The binder studied here, an antibody Fv, covers one helix of a DUF1902 domain-containing protein from the Burkholderia cepacia complex, along with neighbouring loops and parts of both chain ends. Every structure and binding effect below is inferred by computation, not observed in an experiment.

The target sequence is: MGHDRASLVKVTIKREDGMLFAKSADLEGLFVCAATNEQLSKRLMQAIAKLASFTSGVEVRVDPVLEGGATASDRPIDKFIVHYAAA

The starting binder is: VH: QVQLVQSGAEVKKTGSSVKVSCKASGYNFTRGAMHWVRQAPGQALEWMGHFSPIIGYAKYNDKFKGRVTLTVDRSMSTAYMELSSLRSEDTAMYYCKTNEFYASYWGQGTMVTVSS VL: DIVMTQSPDSLAVSLGERATINCKSSQSLYDSDIGRDWLTWYQQKPGQPPKLLIYWASNRASGVPDRFSGSGSGTDFTLTISSLQAEDVAVYYCQNFPSTPHTFGQGTKVEIK

The two are predicted to dock like this:
């Protein structure tokens, strides 16, 4: 089964001067900023998908990891699952 | 530290095939694609295709009309490029490279000379 | 296919002077999802494989001297060497991403005048 076809991306988020900044040791070159948690999560999913697809050479789908019933608007999502698929 | 080491120079006749190897170390060979780029003497760089080990998928530049086959041996951390039905215009330096956008690593190159 | 066109094909510059290389793409390389352009610059010295200089159109790769800078967005990009050194004699290439084929410009040869 396709267990090797997924990976976890963990992001580090800092708040500075009313802005949120995110980067990841799991995906070098990821750098995203946003004003709200919702904007950050949306931009992170888009950027992670593009960078993971570029590195792997295949299209990917990205899903957030939602912990403890929290939504993106309650707090920043800092974990994402990358799903790799055949072209 | 990423290192890509390619097989040695080849001299081939037209109509034959060549298979170039590229052994990787210090690179996540499971998730990262391996690209192949060639350069004819005095000419520009030309992207040939890539192999994506995570799903066993290759994507090719249509210019080569199915003459290129890209494969990987994960256990040996080695990528292979095979070019068939060789022509004199296939004389070139062949490179493997990583697709880490921010830290692109290239093999030393493999010269392939095709003569009648 | 995206066509990458560099100008000039060759350039002779005195030591310490500015060298300017242009790259045009047939389609925009700007990615609104990440706010960046998918454009890289490589340096290739004789007998060596290419070396990454610039990514995201303007970011210097690790170990690249400050005299190298990239600028531009969309379809028009520039590589500038602010004060040419002897070791900068090379051919310079731009390349597009992420669509395939990942085409290169034809190259710009930089020489000491």

Binder residues are marked HC (heavy chain) or LC (light chain) and numbered sequentially along each; unmarked residues are the target's. Each mutant is compared with the parent sequence, the best design up to that point.

## Mutant 1

What is the expected effect of HC R31S with LC D31L/F97W? Binding is expected to diminish greatly, and the mutant cannot be placed reliably. In the parent, HC Arg31 touches Ser7, LC Asp31 forms a salt bridge with Lys50, and LC Phe97 meets Phe54. Leucine cannot pair with a charge, and tryptophan may crowd Phe54.

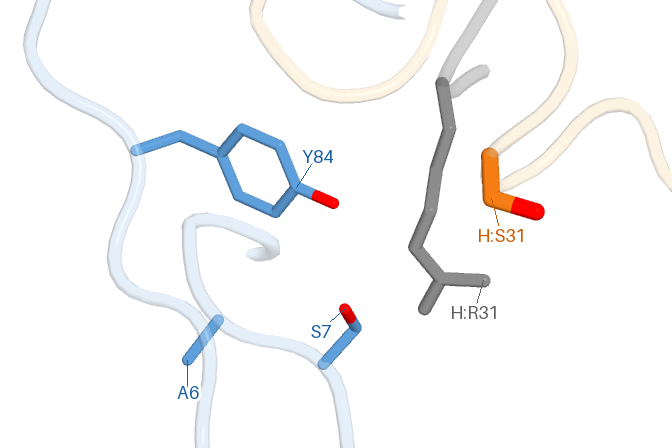
HC R31S near Ala6, Ser7 and Tyr84, with the old side chain gray, the new one orange and target residues blue. These views use one predicted model apiece and draw its polar contacts as dashes; the description keeps to bonds found in a majority of the models.

## Mutant 2

Is HC R31G/I55D with LC D31G a gain, a loss or neutral? A large predicted loss, again without a trustworthy pose. Glycines strip away the side chains facing Ser7 and Lys50. Aspartate brings charge where HC Ile55 lies against Val58, Ala85 and Ala86, probably a poor match for these nonpolar neighbours.

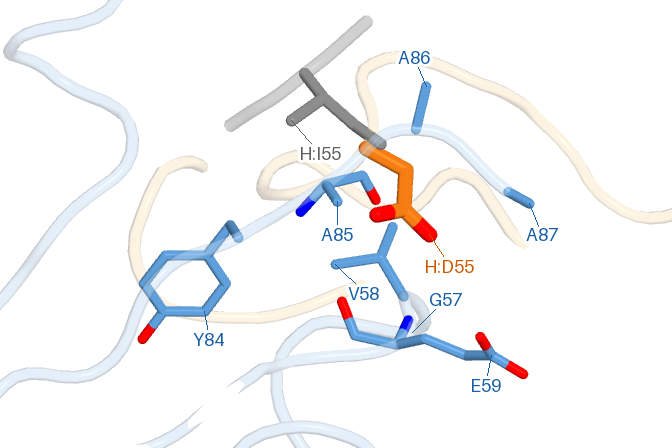
HC I55D, laid onto the parent's pose, near Val58, Ala85 and Ala86.

## Mutant 3

Is HC S52N/I55V with LC I34N favourable for binding? It is predicted to be strongly unfavourable, and its placement is uncertain. The longer asparagine may disrupt the hydrogen bond from HC Ser52 to the Ser56 backbone. Meanwhile, HC Ile55 shrinks beside Val58, and a polar group replaces LC Ile34 against Ala47.

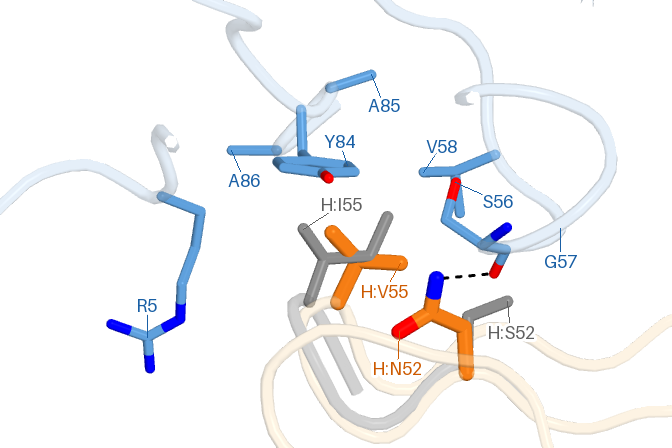
HC S52N/I55V near Ser56, Gly57 and Val58.

## Mutant 4

Does HC H50Y/E100F/Y102R improve or spoil binding? In the model it seems to do neither, so the parent stays. HC Tyr50 reproduces histidine's hydrogen bond to the Gly57 backbone, and HC Arg102 takes over tyrosine's contacts with Glu28 and Gly29. HC Phe100 reaches Thr55 where glutamate only grazed Phe54, with no net benefit.

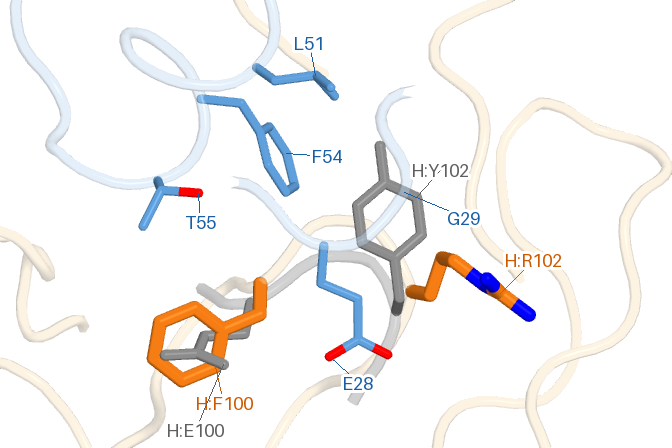
HC E100F/Y102R near Glu28, Gly29, Phe54 and Thr55.

## Mutant 5

How should HC I55V/N99D/F101P affect binding? It is expected to enhance it, and this mutant becomes the parent sequence. HC Val55 keeps Val58 and Ala86 while trading Ala85 for Tyr84. HC Asp99 stays against Phe54 but loses asparagine's hydrogen bond to that residue's backbone.

HC Pro101 touches Leu51 as well as Phe54, and HC Tyr102 gains a hydrogen bond to Glu28. Proline may help shape this CDR-H3 loop, though no edit is tested alone. Valine's presence here suggests it was not mutant 3's main problem.

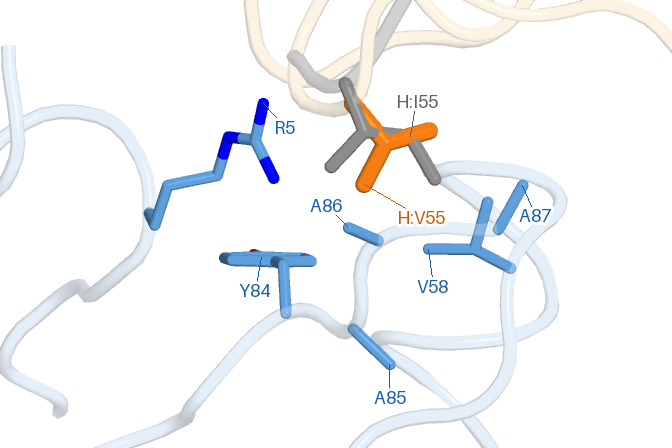
HC I55V near Val58, Tyr84, Ala85 and Ala86.

## Mutant 6

Would you call HC A33D/S52T/V55P a gain, a loss or neutral? The prediction is a heavy loss, with no dependable pose. HC Ala33 makes a backbone-to-backbone hydrogen bond with Thr55 and touches Ser56, perhaps leaving little room for aspartate. Threonine keeps the hydroxyl that HC Ser52 offers Ser56, while proline could distort the CDR-H2 loop beside Val58.

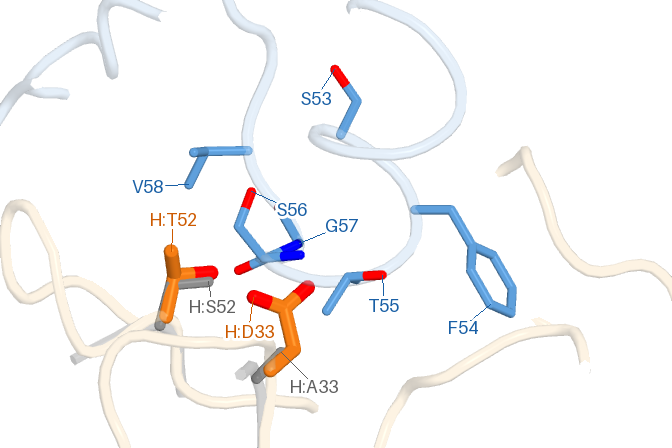
HC A33D/S52T, laid onto the parent's pose, near Thr55, Ser56 and Gly57.

## Mutant 7

Is HC Y57F with LC I34G favourable or unfavourable? Very unfavourable, by prediction, and the complex cannot be modelled with confidence. HC Tyr57, which covers Val58, Ala86 and Ala87, loses only its hydroxyl. LC Ile34 loses the entire side chain that meets Ala47 and Lys50. That is the bigger chemical change, but either could be responsible.

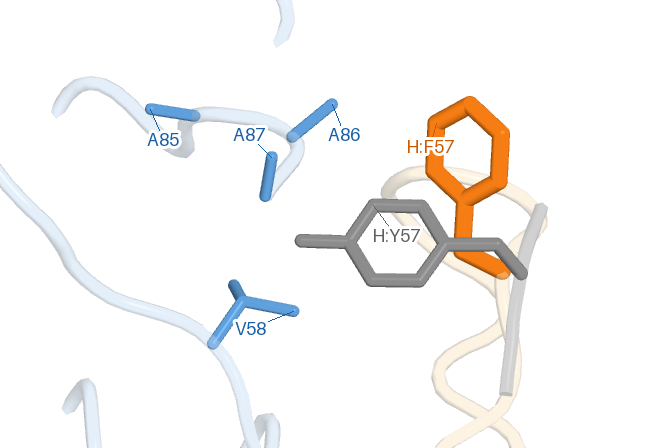
HC Y57F near Val58, Ala86 and Ala87.

## Mutant 8

Does HC G32D/Y57Q with LC D31G help or spoil binding? It is predicted to spoil it badly. HC Gln57 loses Val58 and only brushes Ala86 and Ala87, while LC Gly31 gives up the Lys50 salt bridge. HC Asp32, like glycine, hardly reaches Thr55, so nothing appears to compensate.

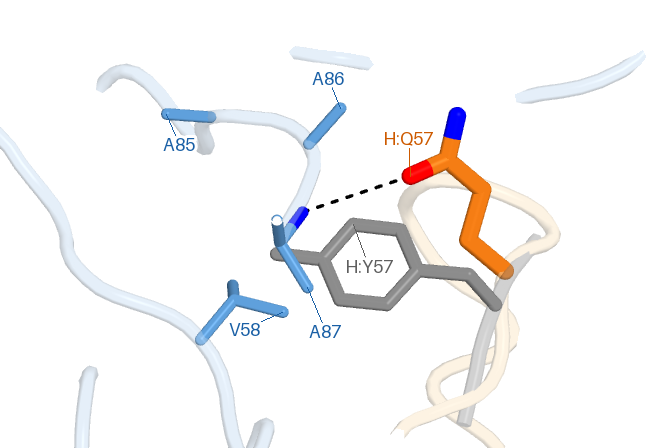
HC Y57Q near Val58, Ala86 and Ala87.

## Mutant 9

What should we expect from HC R31K/I54F/Y57F? Much weaker predicted binding, with no reliable pose. HC Ile54 nestles against Asp4, Arg5 and Tyr84, its backbone hydrogen bonding to Arg5, and a phenyl ring may not fit there. The other edits look milder, keeping a positive charge near Ser7 and a ring near Val58, but Y57F has now accompanied two large losses.

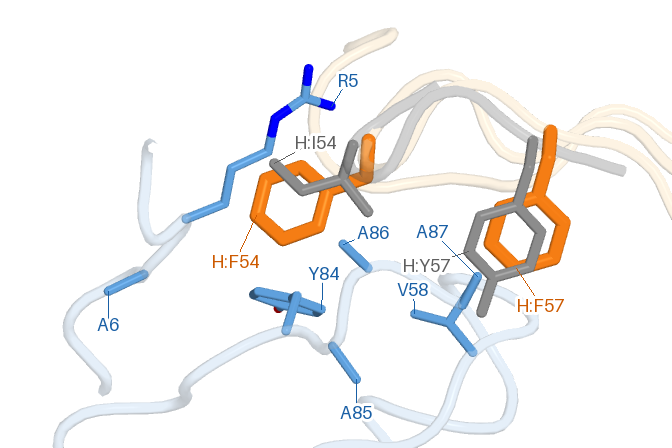
HC I54F/Y57F near Arg5, Val58, Tyr84 and Ala87.

## Mutant 10

Does HC H50D/Y57L/P101S count as a gain, a loss or neutral? A predicted loss. HC Asp50 seems too short to reach the Gly57 backbone as histidine and tyrosine do, although HC Lys59 picks up a hydrogen bond there. HC Leu57 retains only Ala86, and HC Ser101 exchanges the hydrophobic Leu51 and Phe54 for Glu28.

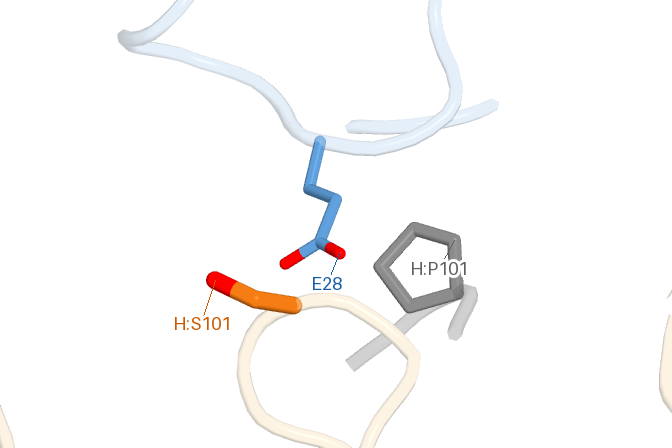
HC P101S near Glu28, with the old binder laid onto the new pose.

## Mutant 11

Is HC A33L/D99E favourable for binding? It is computed to be highly unfavourable, leaving the pose unresolved. Both edits lengthen side chains at the target helix, where HC Ala33 meets Thr55 and Ser56 and HC Asp99 meets Phe54. Crowding is a plausible cause.

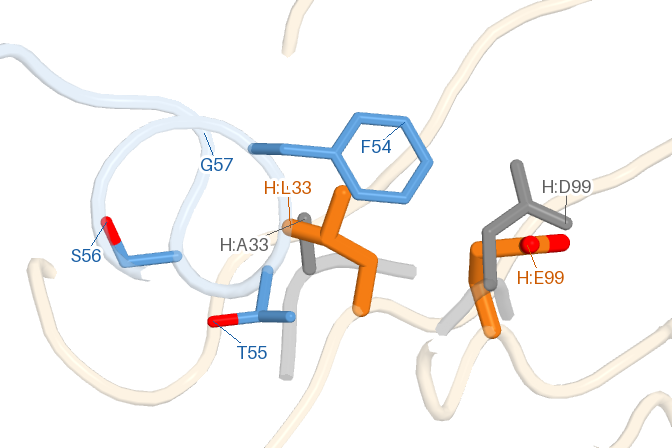
HC A33L/D99E near Phe54, Thr55 and Ser56.

## Mutant 12

Will HC V55D with LC D31E improve or spoil binding? The model has it spoiling binding severely, with no convincing placement. As in mutant 2, aspartate replaces a hydrophobic side chain beside Val58 and Ala86. LC Glu31 keeps the charge that pairs with Lys50, though its extra length could shift the salt bridge.

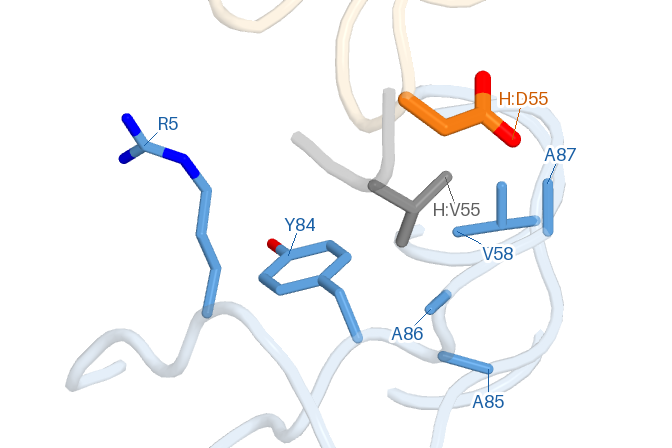
HC V55D near Val58, Tyr84 and Ala86.

## Mutant 13

What is HC R31P/S52T/Y57L likely to do? It is expected to diminish binding. HC Pro31 touches Tyr84 instead of Ser7, and HC Leu57 again holds only Ala86. HC Thr52 preserves the Ser56 hydrogen bond and adds packing with Ser56 and Val58, so it looks the least suspect. Elsewhere, HC Val55 loses Val58, LC Asp33 loses Gln46, and LC Ile34 loses Ala47.

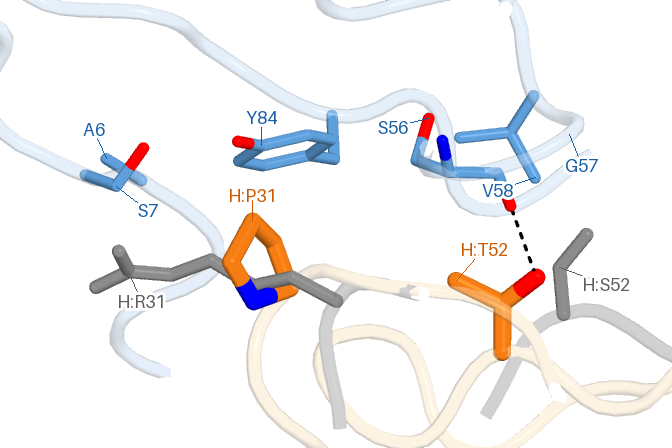
HC R31P/S52T near Ser7, Ser56, Val58 and Tyr84.

## Mutant 14

Is HC A33N/Y57N a gain, a loss or neutral? A large predicted loss, with the binder's position in doubt. Asparagine is the third larger side chain to replace HC Ala33 beside Thr55 and Ser56, and all three mutants fare poorly, suggesting a tight space. The ring of HC Tyr57 over Val58 also disappears.

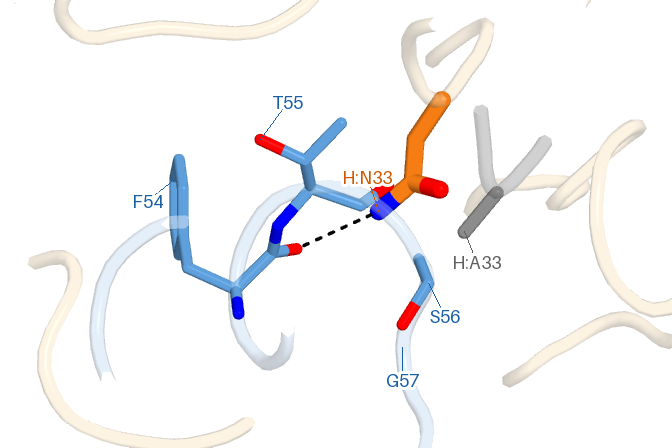
HC A33N near Thr55, Ser56 and Gly57.

## Mutant 15

Is HC G32R/E100G/A103T favourable or unfavourable? Favourable in the model, and all three edits enter the parent sequence. HC Arg32 lies against Thr55, which glycine only skimmed. HC Gly100 and HC Thr103 newly brush Glu28. Adding a positive charge and removing a negative one may suit this acidic neighbour.

HC Pro101 gains Glu28 and Gly29 but loses Phe54, and HC Ser52 gains a hydrogen bond to the Gly57 backbone. Also lost are the contact of HC Ala33 with Ser56 and the hydrogen bond from HC Tyr102 to Glu28.

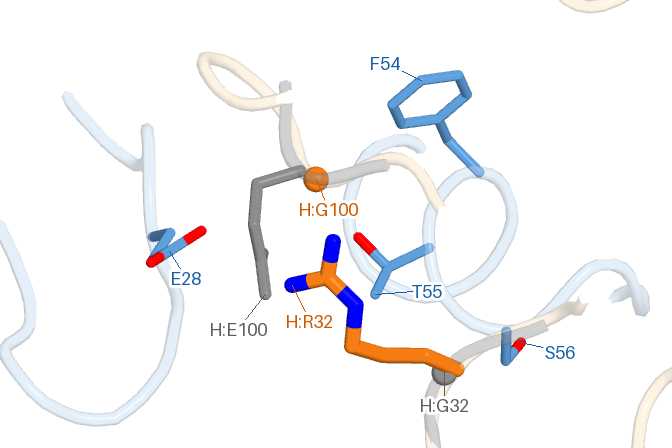
HC G32R/E100G near Glu28, Phe54 and Thr55.

## Mutant 16

Does LC I34V/R36L tend to improve or spoil binding? It is predicted to spoil it. LC Val34 still touches Ala47 and Lys50, but LC Leu36 cannot replace arginine's hydrogen bond to the Gly29 backbone, the likelier cost. HC Val55 also slips away from Tyr84.

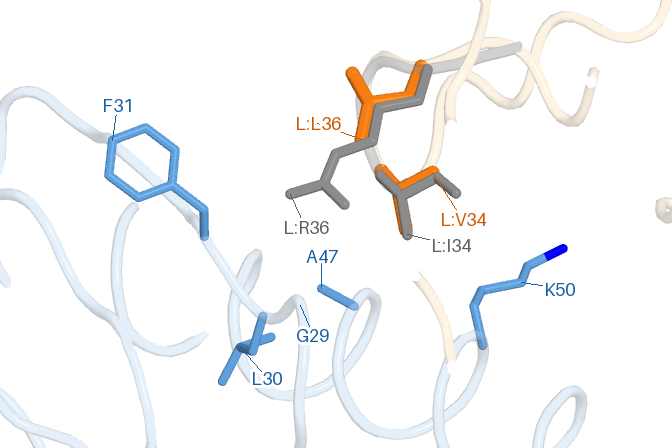
LC I34V/R36L near Gly29, Ala47 and Lys50.

## Mutant 17

What effect is expected from HC R31K/Y102L? Binding is expected to strengthen, making this the new parent sequence. HC Lys31 gives up the hydrogen bond arginine makes here to the Ala6 backbone, and only grazes the target. HC Leu102 keeps Glu28 and Gly29 and adds a hydrogen bond from its backbone to Glu28.

HC Thr103 now bonds to Glu28 through both backbone and side chain, while HC Pro101 regains Phe54 and releases Gly29. The smaller leucine may let the loop settle around Glu28, although the two edits are not separated.

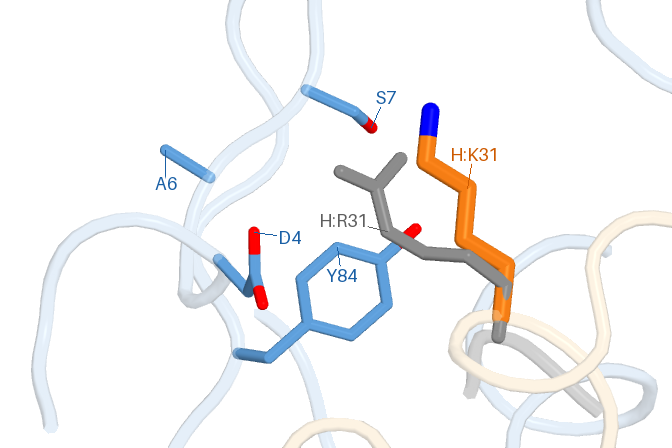
HC R31K near Ala6, Ser7 and Tyr84.

## Mutant 18

Would HC V55R/P101F be a gain, a loss or neutral? A large predicted loss. HC Arg55 loses Tyr84 and brings positive charge close to Arg5, which probably repels it. HC Phe101 keeps Leu51 and Phe54 but leaves Glu28. The backbone bonds from HC Leu102 and HC Thr103 to Glu28 vanish, as does the contact of HC Arg32 with Thr55. New contacts, including a hydrogen bond from LC Trp56 to the Gly29 backbone, do not make up for this.

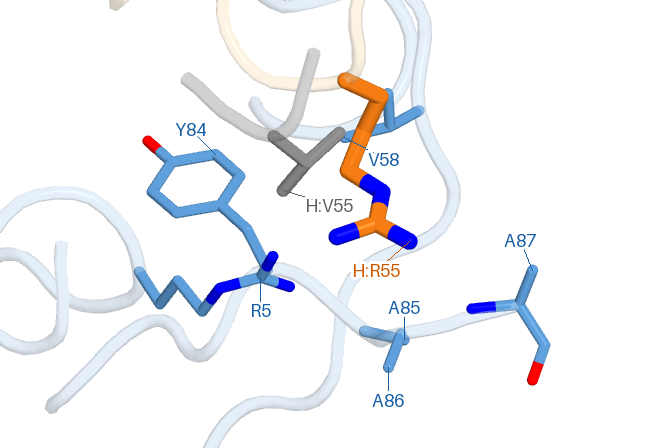
HC V55R near Arg5, Val58 and Tyr84.

## What the predictions favour

The best design is mutant 17, carrying HC R31K/G32R/I55V/N99D/E100G/F101P/Y102L/A103T and the original LC. It is predicted to bind far better than the start, with a confidently modelled interface.

Its sequence is: VH: QVQLVQSGAEVKKTGSSVKVSCKASGYNFTKRAMHWVRQAPGQALEWMGHFSPIVGYAKYNDKFKGRVTLTVDRSMSTAYMELSSLRSEDTAMYYCKTDGPLTSYWGQGTMVTVSS VL: DIVMTQSPDSLAVSLGERATINCKSSQSLYDSDIGRDWLTWYQQKPGQPPKLLIYWASNRASGVPDRFSGSGSGTDFTLTISSLQAEDVAVYYCQNFPSTPHTFGQGTKVEIK

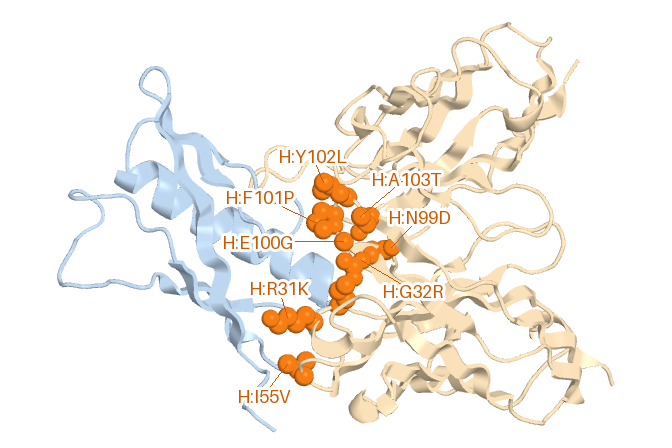
The final complex, with the target pale blue, the binder pale orange and side chains that differ from the start as orange spheres.

Along the target helix, the predictions favour hydrophobic cover for Leu51 and Phe54, supplied by HC Pro101, LC Trp38, LC Trp56 and LC Phe97. Lys50 pairs with LC Asp31 and LC Asp33, with a branched nonpolar side chain at LC 34 alongside. The backbone from Thr55 to Gly57 wants hydrogen-bond partners: a small HC Ala33, a hydroxyl at HC 52, and histidine or tyrosine at HC 50.

Glu28 is served by hydrogen bonds from HC Leu102 and HC Thr103 and, in the final model, a salt bridge from HC Arg32. Framework HC Arg74 similarly pairs with Asp4. The patch spanning Val58 and Tyr84 to Ala87 suits compact hydrophobic residues at HC 54 and HC 55, with tyrosine at HC 57.

The predictions argue against charge at HC 55, bulk at HC 33, and replacing HC Tyr57 or LC Asp31. Since every mutant combines edits, these are recurring patterns rather than isolated effects.